The target was a single domain-containing protein from Muscinae.

Target sequence: MFHKQYIVAILLLALLAPTIKARDFQSYGHKKHPTLDDHCYFKDHNLTIKVNETIFPTNIEDYCYKMFCRRFEDDYVIDVSFCPGATLVCGKRDYSKPFPECCGICE

Starting nanobody, numbered sequentially along its chain: QVQLVETGGGLVQPGGSLRLSCTASGFPFSLRIMNWVRQAPGKGLEWLSGIDGVFHIAYYADSVKGRFTISRDNAKNTLYLQMNSLQPDDTAVYFCARLNISVDPNGKDYWGQGTQVTVSS

Predicted structure:
């Protein structure tokens, strides 16, 4: 029972890897806050995120993301969810709104 | 004043590889989404790839996915396109661009002069 179910799931993931992605985010290590314990820091926009919390920055040009801070072993990691690639060409992004609304809807 | 300057084009045989570079100035390159776009002779513009400045998340058109790789070096204000497995229909002028992708009606597109890539036997 267990073996058959995992074999099918693994094969489906391998066949759908370009379309599903193993996750709908990317992870970035070495994000420990320089002075605050249990916080991530993203220096490009001076963003501080408490461990196990999520932020949805607004009003930053070219910046439409969901950002989640977590620990992994001895490291601090930010998981970043991002817009579909089609939103790079349709001109519908709205950076006044939080993710995912800032991505816009391409028609 | 925004400047984008592409280099690295040239003549290559089918199946070959080229790496394009784009040097940027006049804006905070490390914070901006950058793009590669191409135009084959007598054809329209075709968006190929984009990469965001802060996380380097890369996006590709289906026509080049798996063969082309976009990257950037923010310390050098330089955008790259590694092109592998080139075919004759990849022949085009390749442009580096900072495109307005938002609803901002005052946003502007900025283009380099382009670099010619020719794939021929």
């Amino acid at each position: 029972m267990f073996h058959k179910q995992y074999i099918v799931a693994i094969l489906l993931l391998a066949l759908l890897a370009p379309t599903i992605k193993a996750r709908d985010f990317q992870s970035y290590g070495h994000k420990k806050h320089p002075t605050l314990d249990d916080h991530c820091y993203f220096k490009d926009h001076n963003l501080t995120i408490k461990v196990n919390e999520t932020i949805f920055p607004t009003n930053i040009e070219d910046y439409c993301y969901k950002m989640f801070c977590r620990r992994f072993e001895d490291d601090y990691v930010i998981d970043v969810s991002f817009c579909p690639g089609a939103t790079l060409v349709c001109g519908k992004r709205d950076y006044s709104k939080p993710f995912p609304e800032c991505c816009g809807i391409c028609e | 004043q925004v400047q984008l300057v592409e280099t690295g084009g040239g003549l290559v045989q089918p199946g070959g590889s080229l790496r394009l570079s784009c040097t940027a100035s006049g804006f905070p390159f490390s914070l901006r989404i950058m793009n590669w776009v191409r135009q084959a002779p007598g054809k329209g513009l075709e968006w190929l790839s984009g990469i965001d400045g802060v996380f380097h998340i890369a996006y590709y058109a289906d026509s080049v996915k798996g063969r082309f790789t976009i990257s950037r070096d923010n310390a050098k204000n330089t955008l790259y396109l590694q092109m592998n497995s080139l075919q004759p229909d990849d022949t085009a002028v390749y442009f580096c661009a900072r495109l307005n992708i938002s609803v901002d009606p005052n946003g502007k597109d900025y283009w380099g002069q382009g670099t010619q890539v020719t794939v021929s036997s």

All the structures and outcomes described here are predictions from a structural model, and none was measured experimentally.

## Mutant 1: V103G

V103G, in CDR3, gave a poorer predicted binder than the starting design, which was the first reference. Val103 had rested against the target's Lys92, Arg93 and Asp94 and paired its backbone with that of Arg93. Glycine only grazed Arg93, and the binder's Ile101 lost its backbone hydrogen bond to Lys92, perhaps because the loop had become more flexible.

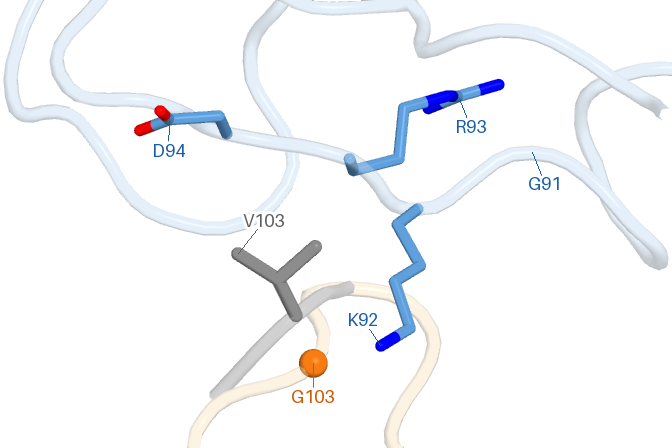
V103G is shown with the old side chain in gray, the new residue in orange and target residues Gly91 to Asp94 in blue. These views use one predicted model apiece and draw its polar contacts as dashes; the text counts only contacts that most of the models share.

## Mutant 2: Y59D

With Y59D in CDR2, the nanobody was a poorer predicted binder. Tyrosine had covered the target's Phe82, Gly85 and Leu88, whereas aspartate reached only Gly85, and the binder's Phe55 lost its backbone hydrogen bond to target Tyr28. A short, charged side chain probably suited this nonpolar patch badly.

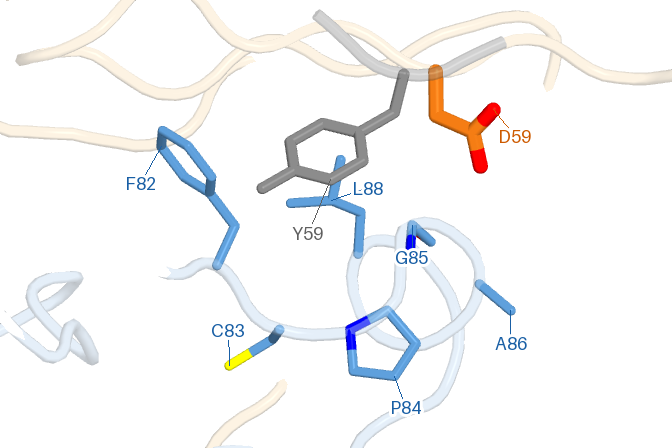
Y59D is shown beside target Phe82, Gly85 and Leu88.

## Mutant 3: D52F

The CDR2 substitution D52F made a poorer predicted binder. Phenylalanine still touched the target's Tyr65 but could not replace the aspartate's hydrogen bond to it. Backbone bonds to target Tyr28 and Lys92 also disappeared, suggesting that the ring disturbed the wider fit.

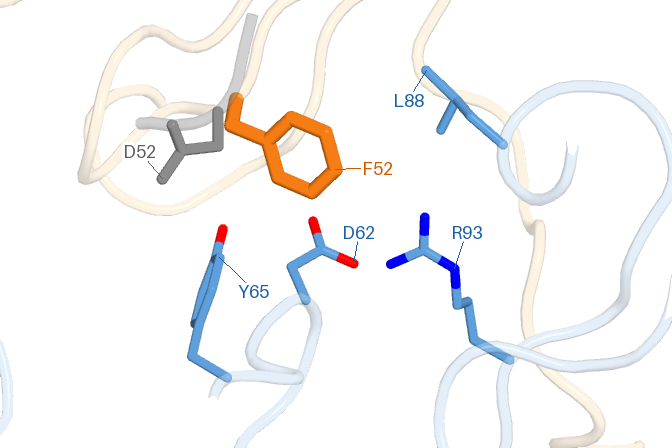
D52F is shown with target Asp62, Tyr65, Leu88 and Arg93.

## Mutant 4: G50R/F55L

G50R/F55L, both in CDR2, was a poorer predicted binder than the reference. Arg50 hydrogen-bonded to the backbone of target Leu88, which glycine had only brushed, but the binder's Ile33 and Ile101 lost touch with that leucine. Leu55 gave up the phenylalanine's backbone bond to target Tyr28 and its contacts with Phe42, Tyr63 and Met67, while gaining Gln26 and Phe82. Either substitution could have been responsible.

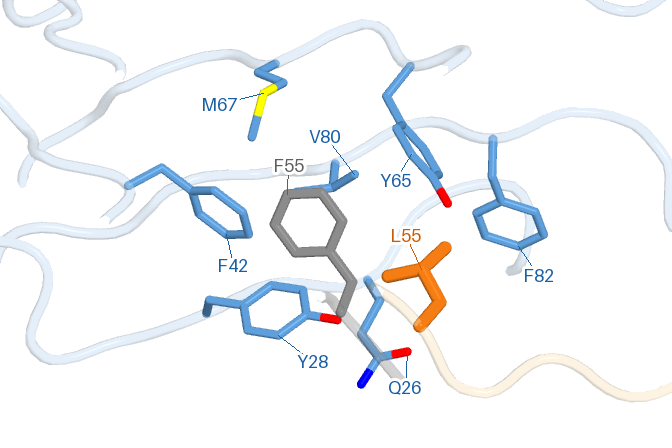
F55L is shown among target Gln26, Tyr28, Phe42, Tyr65 and Phe82.

## Mutant 5: I33Y

In CDR1, I33Y produced a poorer predicted binder. The backbone hydrogen bond to target Asp62 survived, but the isoleucine's packing against Asp62 and Leu88 did not. The larger ring apparently could not settle into the same space.

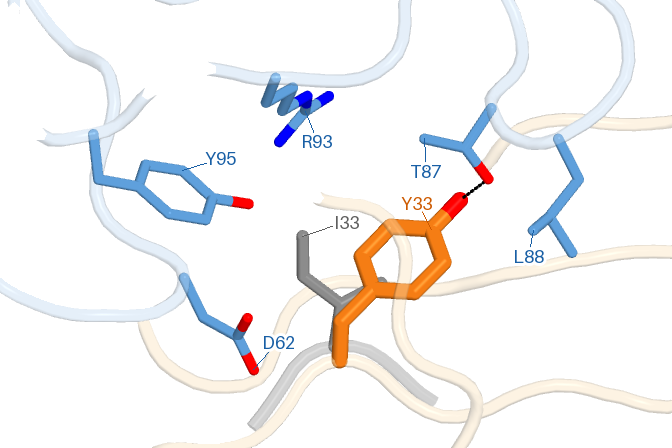
I33Y is shown near target Asp62, Leu88 and Tyr95.

## Mutant 6: R32Y/V54I

The double mutant R32Y/V54I was a far poorer predicted binder. In the reference, Arg32 of CDR1 formed salt bridges with the target's Glu61 and Asp62, and Val54 of CDR2 lay against target Phe42, Asp44 and Tyr63. The mutant could not be placed reliably, so the lost positive charge was a plausible cause but could not be separated from the added bulk at position 54.

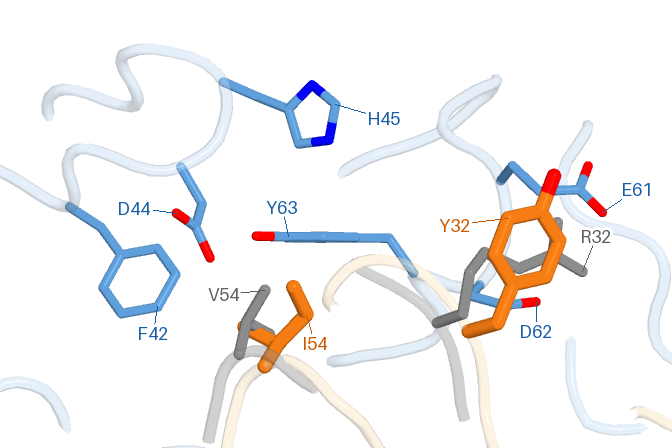
R32Y/V54I is shown with target Phe42, Asp44, Glu61, Asp62 and Tyr63.

## Mutant 7: S102P

S102P, in CDR3, left the nanobody a much poorer predicted binder. Serine had sat against the target's Arg93 and Tyr95, while proline merely skimmed Gly91 and Lys92. The binder's Ile101 also lost its contact with target Leu88 and its backbone bond to Lys92, as though proline had forced the loop out of shape.

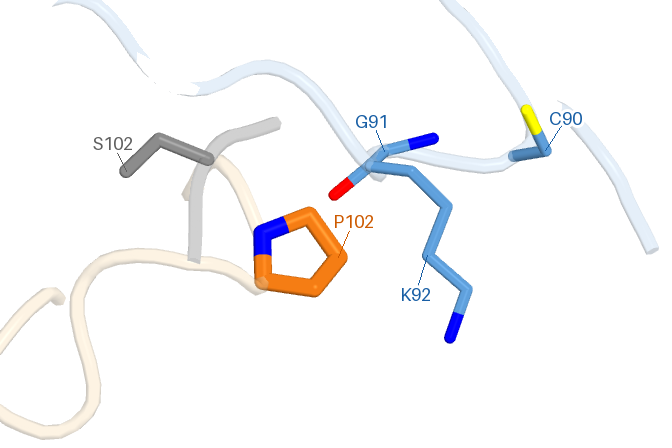
S102P is shown by target Cys90, Gly91 and Lys92, with the old binder laid onto the new pose.

## Mutant 8: I101V

I101V, also in CDR3, was about as good a predicted binder as the reference and was not kept. Valine lost the isoleucine's packing against target Arg93 but retained the Leu88 contact and the backbone bonds to Lys92 and Arg93. Isoleucine's extra carbon seemed to matter little.

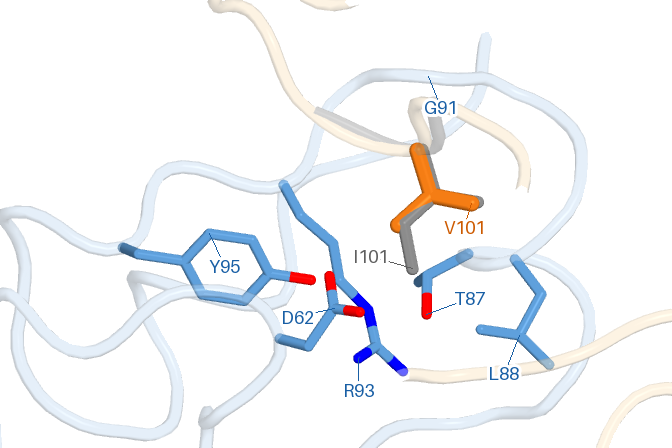
I101V is shown next to target Leu88, Arg93 and Tyr95.

## Mutant 9: R32N

R32N resulted in a far poorer predicted binder. The short, neutral asparagine lost the salt bridges to target Glu61 and Asp62 and scarcely reached the latter. The binder's Ile33 also let go of Asp62, which suggested that arginine helped hold CDR1 against this acidic loop.

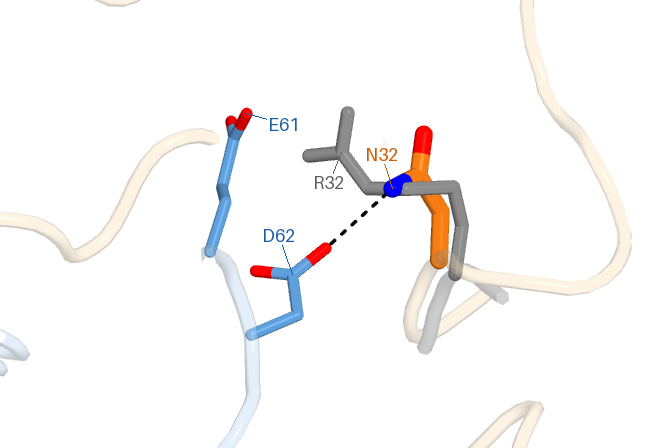
R32N is shown with target Glu61 and Asp62.

## Mutant 10: Y59F

Y59F gave a better predicted binder, which became the reference. Phenylalanine met the target's Phe82, Gly85 and Leu88 just as tyrosine had, so the contacts did not explain the gain. Possibly the hydroxyl had been costly to bury against a nonpolar surface.

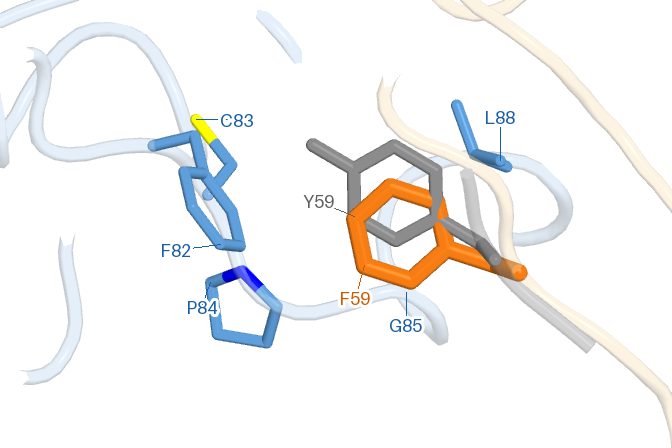
Y59F is shown alongside target Phe82, Gly85 and Leu88.

## Mutant 11: R32G

Added to Y59F, R32G made a poorer predicted binder. The salt bridges to target Glu61 and Asp62 vanished again, along with the hold of binder Ile33 on Asp62. This supported a need for a long, positive side chain, though the contacts did not show why the setback was milder than with asparagine.

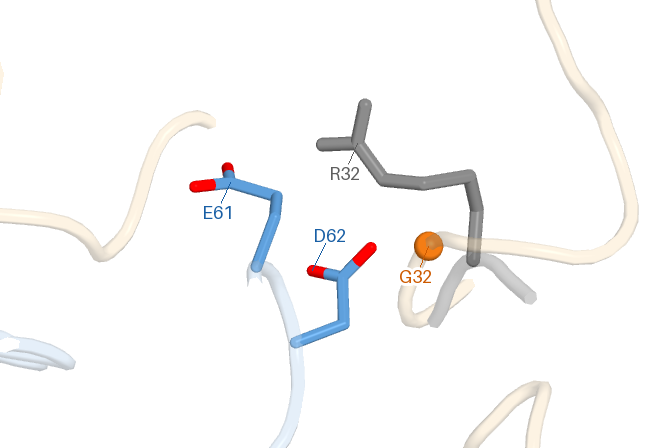
R32G is shown near target Glu61 and Asp62.

## Mutant 12: S102V

The S102V mutant was a far poorer predicted binder. No dependable arrangement of the complex emerged, leaving the fate of serine's contacts with target Arg93 and Tyr95 unknown. Taken with proline, it hinted that this position tolerated little extra bulk or backbone restriction.

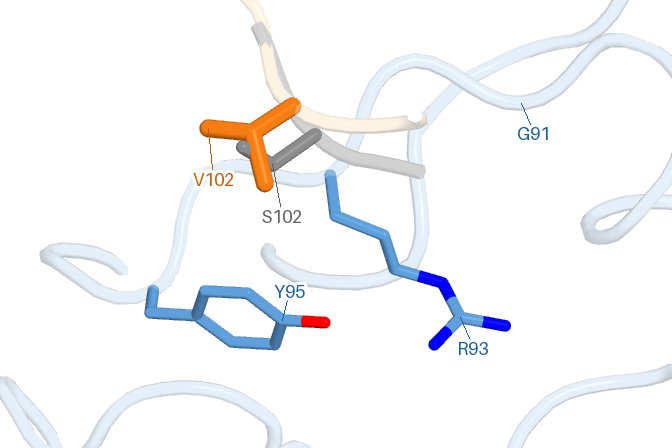
S102V is shown with target Gly91, Arg93 and Tyr95.

## Mutant 13: N100Y

Introducing N100Y into CDR3 yielded a much poorer predicted binder. Asparagine had made no consistent contact, whereas tyrosine reached target Glu61. Although the binder's Ser102 gained a hydrogen bond to the backbone of target Arg93, its Ile101 lost the backbone pairing with Lys92 and Arg93, and its Arg32 stopped packing against target Asp62. The new ring probably displaced more valuable interactions.

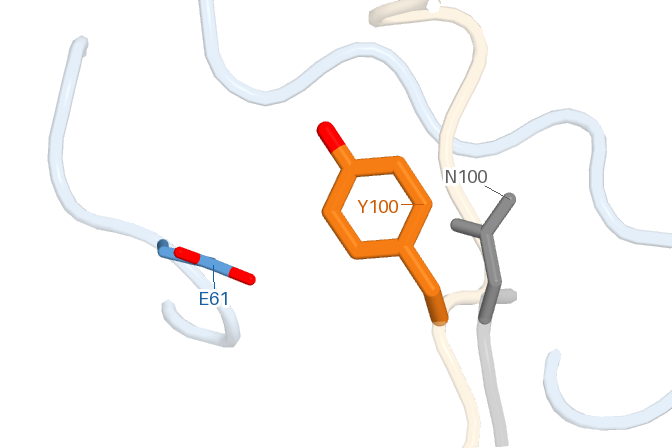
N100Y is shown beside target Glu61.

## Mutant 14: F59M

F59M was a poorer predicted binder than the reference. Methionine kept the contacts with target Gly85 and Leu88 but missed Phe82, suggesting that a flexible hydrophobic chain could not replace contact between aromatic rings.

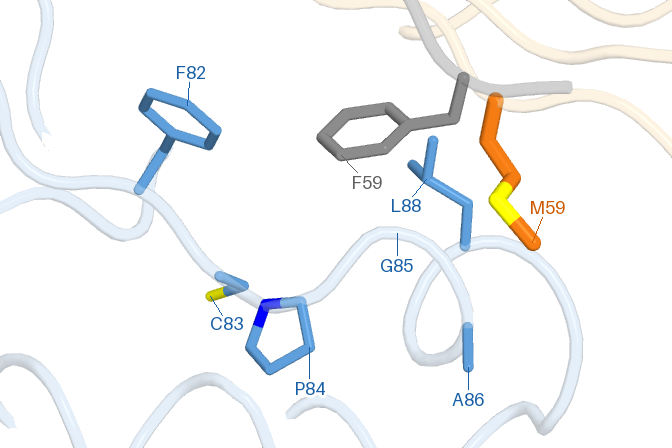
F59M is shown with target Phe82, Gly85 and Leu88.

## Mutant 15: F59P

At the same position, F59P gave a poorer predicted binder. Proline likewise touched target Gly85 and Leu88 without reaching Phe82, and the binder's Ile101 lost its backbone bond to target Lys92. Every nonaromatic residue tried here had lost Phe82, making that a likely shared cause.

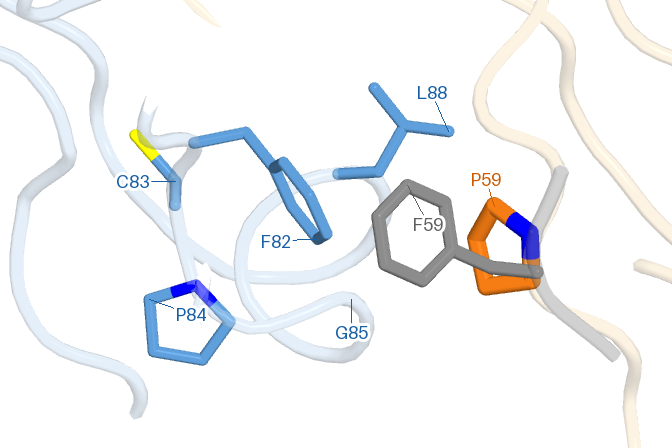
F59P is shown next to target Phe82, Gly85 and Leu88.

## Mutant 16: F55Y

F55Y turned the reference into a far poorer predicted binder. Tyrosine kept the backbone bond to target Tyr28 and the packing among Tyr28, Phe42, Tyr63, Tyr65 and Val80, and even added a hydrogen bond to Tyr63. The contacts did not account for the drop, although burying a hydroxyl in this aromatic pocket may have cost more than the bond repaid.

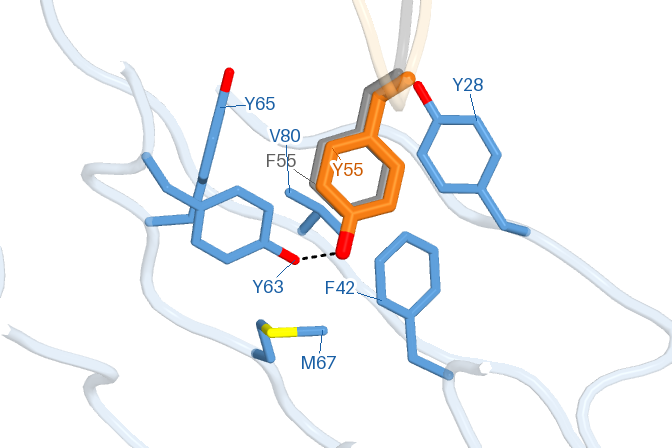
F55Y is shown among target Tyr28, Phe42, Tyr63, Tyr65, Met67 and Val80.

## Mutant 17: R32E/F55Y

Together, R32E/F55Y made a much poorer predicted binder, with no trustworthy placement on the target. Glutamate would presumably be repelled by target Glu61 and Asp62, the arginine's former partners. However, F55Y had been very damaging alone, so the share due to charge reversal was unclear.

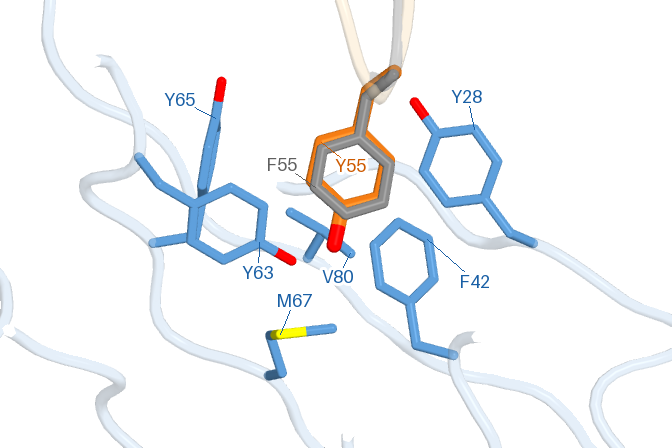
F55Y is shown near target Tyr28, Phe42, Tyr63 and Tyr65, with the mutant laid onto the earlier design's pose.

## Mutant 18: I101N/V103R

I101N/V103R was a better predicted binder and joined Y59F in the reference. Asn101 preserved the isoleucine's packing and backbone bonds while adding hydrogen bonds to target Asp62 and Tyr95. Arg103 kept the backbone pairing with target Arg93 and gained a bond to the backbone of Lys92, though it lost valine's packing against Arg93 and Asp94. The richer polar network probably helped, but neither substitution was tested alone.

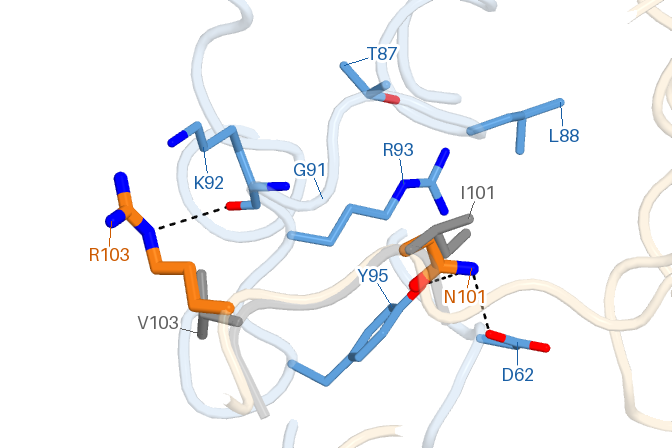
I101N/V103R is shown with target Asp62, Leu88, Lys92, Arg93 and Tyr95.

## Mutant 19: V54S

With V54S, the nanobody became a better predicted binder, and the substitution was kept. Serine retained valine's contacts with target Phe42 and Tyr63 and formed hydrogen bonds to Asp44 and Tyr63. The binder's Leu31 now reached Asp44, while its Phe55 lost touch with Tyr63. A small hydroxyl-bearing side chain seemed to suit this polar rim of the pocket.

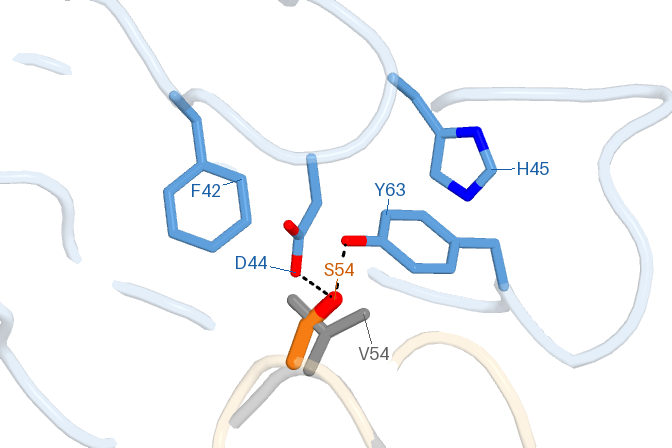
V54S is shown beside target Phe42, Asp44, His45 and Tyr63.

## The final design

The best design carried V54S/Y59F/I101N/V103R. It was a far better predicted binder than the start, and its interface was modelled with confidence.

Final sequence: QVQLVETGGGLVQPGGSLRLSCTASGFPFSLRIMNWVRQAPGKGLEWLSGIDGSFHIAFYADSVKGRFTISRDNAKNTLYLQMNSLQPDDTAVYFCARLNNSRDPNGKDYWGQGTQVTVSS

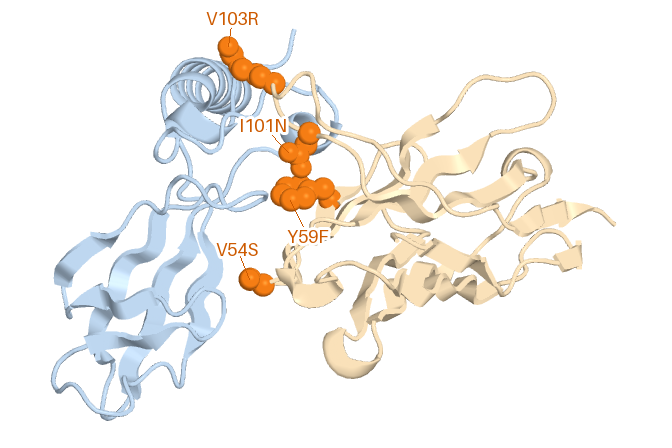
The whole final complex is shown with the target in pale blue, the binder in pale orange and the side chains of V54S/Y59F/I101N/V103R as orange spheres.

## What the predictions favored

In CDR1, the predictions favored the long, positive Arg32 opposite the target's Glu61 and Asp62, with aliphatic Ile33 beside it. In CDR2, they favored phenylalanine both at position 55, in the aromatic pocket, and at 59, against target Phe82. Small polar residues suited the positions nearby, with binder Asp52 bonding to target Tyr65 and binder Ser54 to target Asp44 and Tyr63. CDR3 did best with its backbone paired to target Lys92 and Arg93, a small serine at 102, and the hydrogen-bonding Asn101 and Arg103 taken together.

The predictions disfavored removing the charge at binder position 32, adding a hydroxyl at 55, losing the ring at 59, and introducing large rings at 33, 52 or 100. They also argued against proline or valine at 102 and glycine at 103, which probably upset the shape that let CDR3 pair with the target's backbone.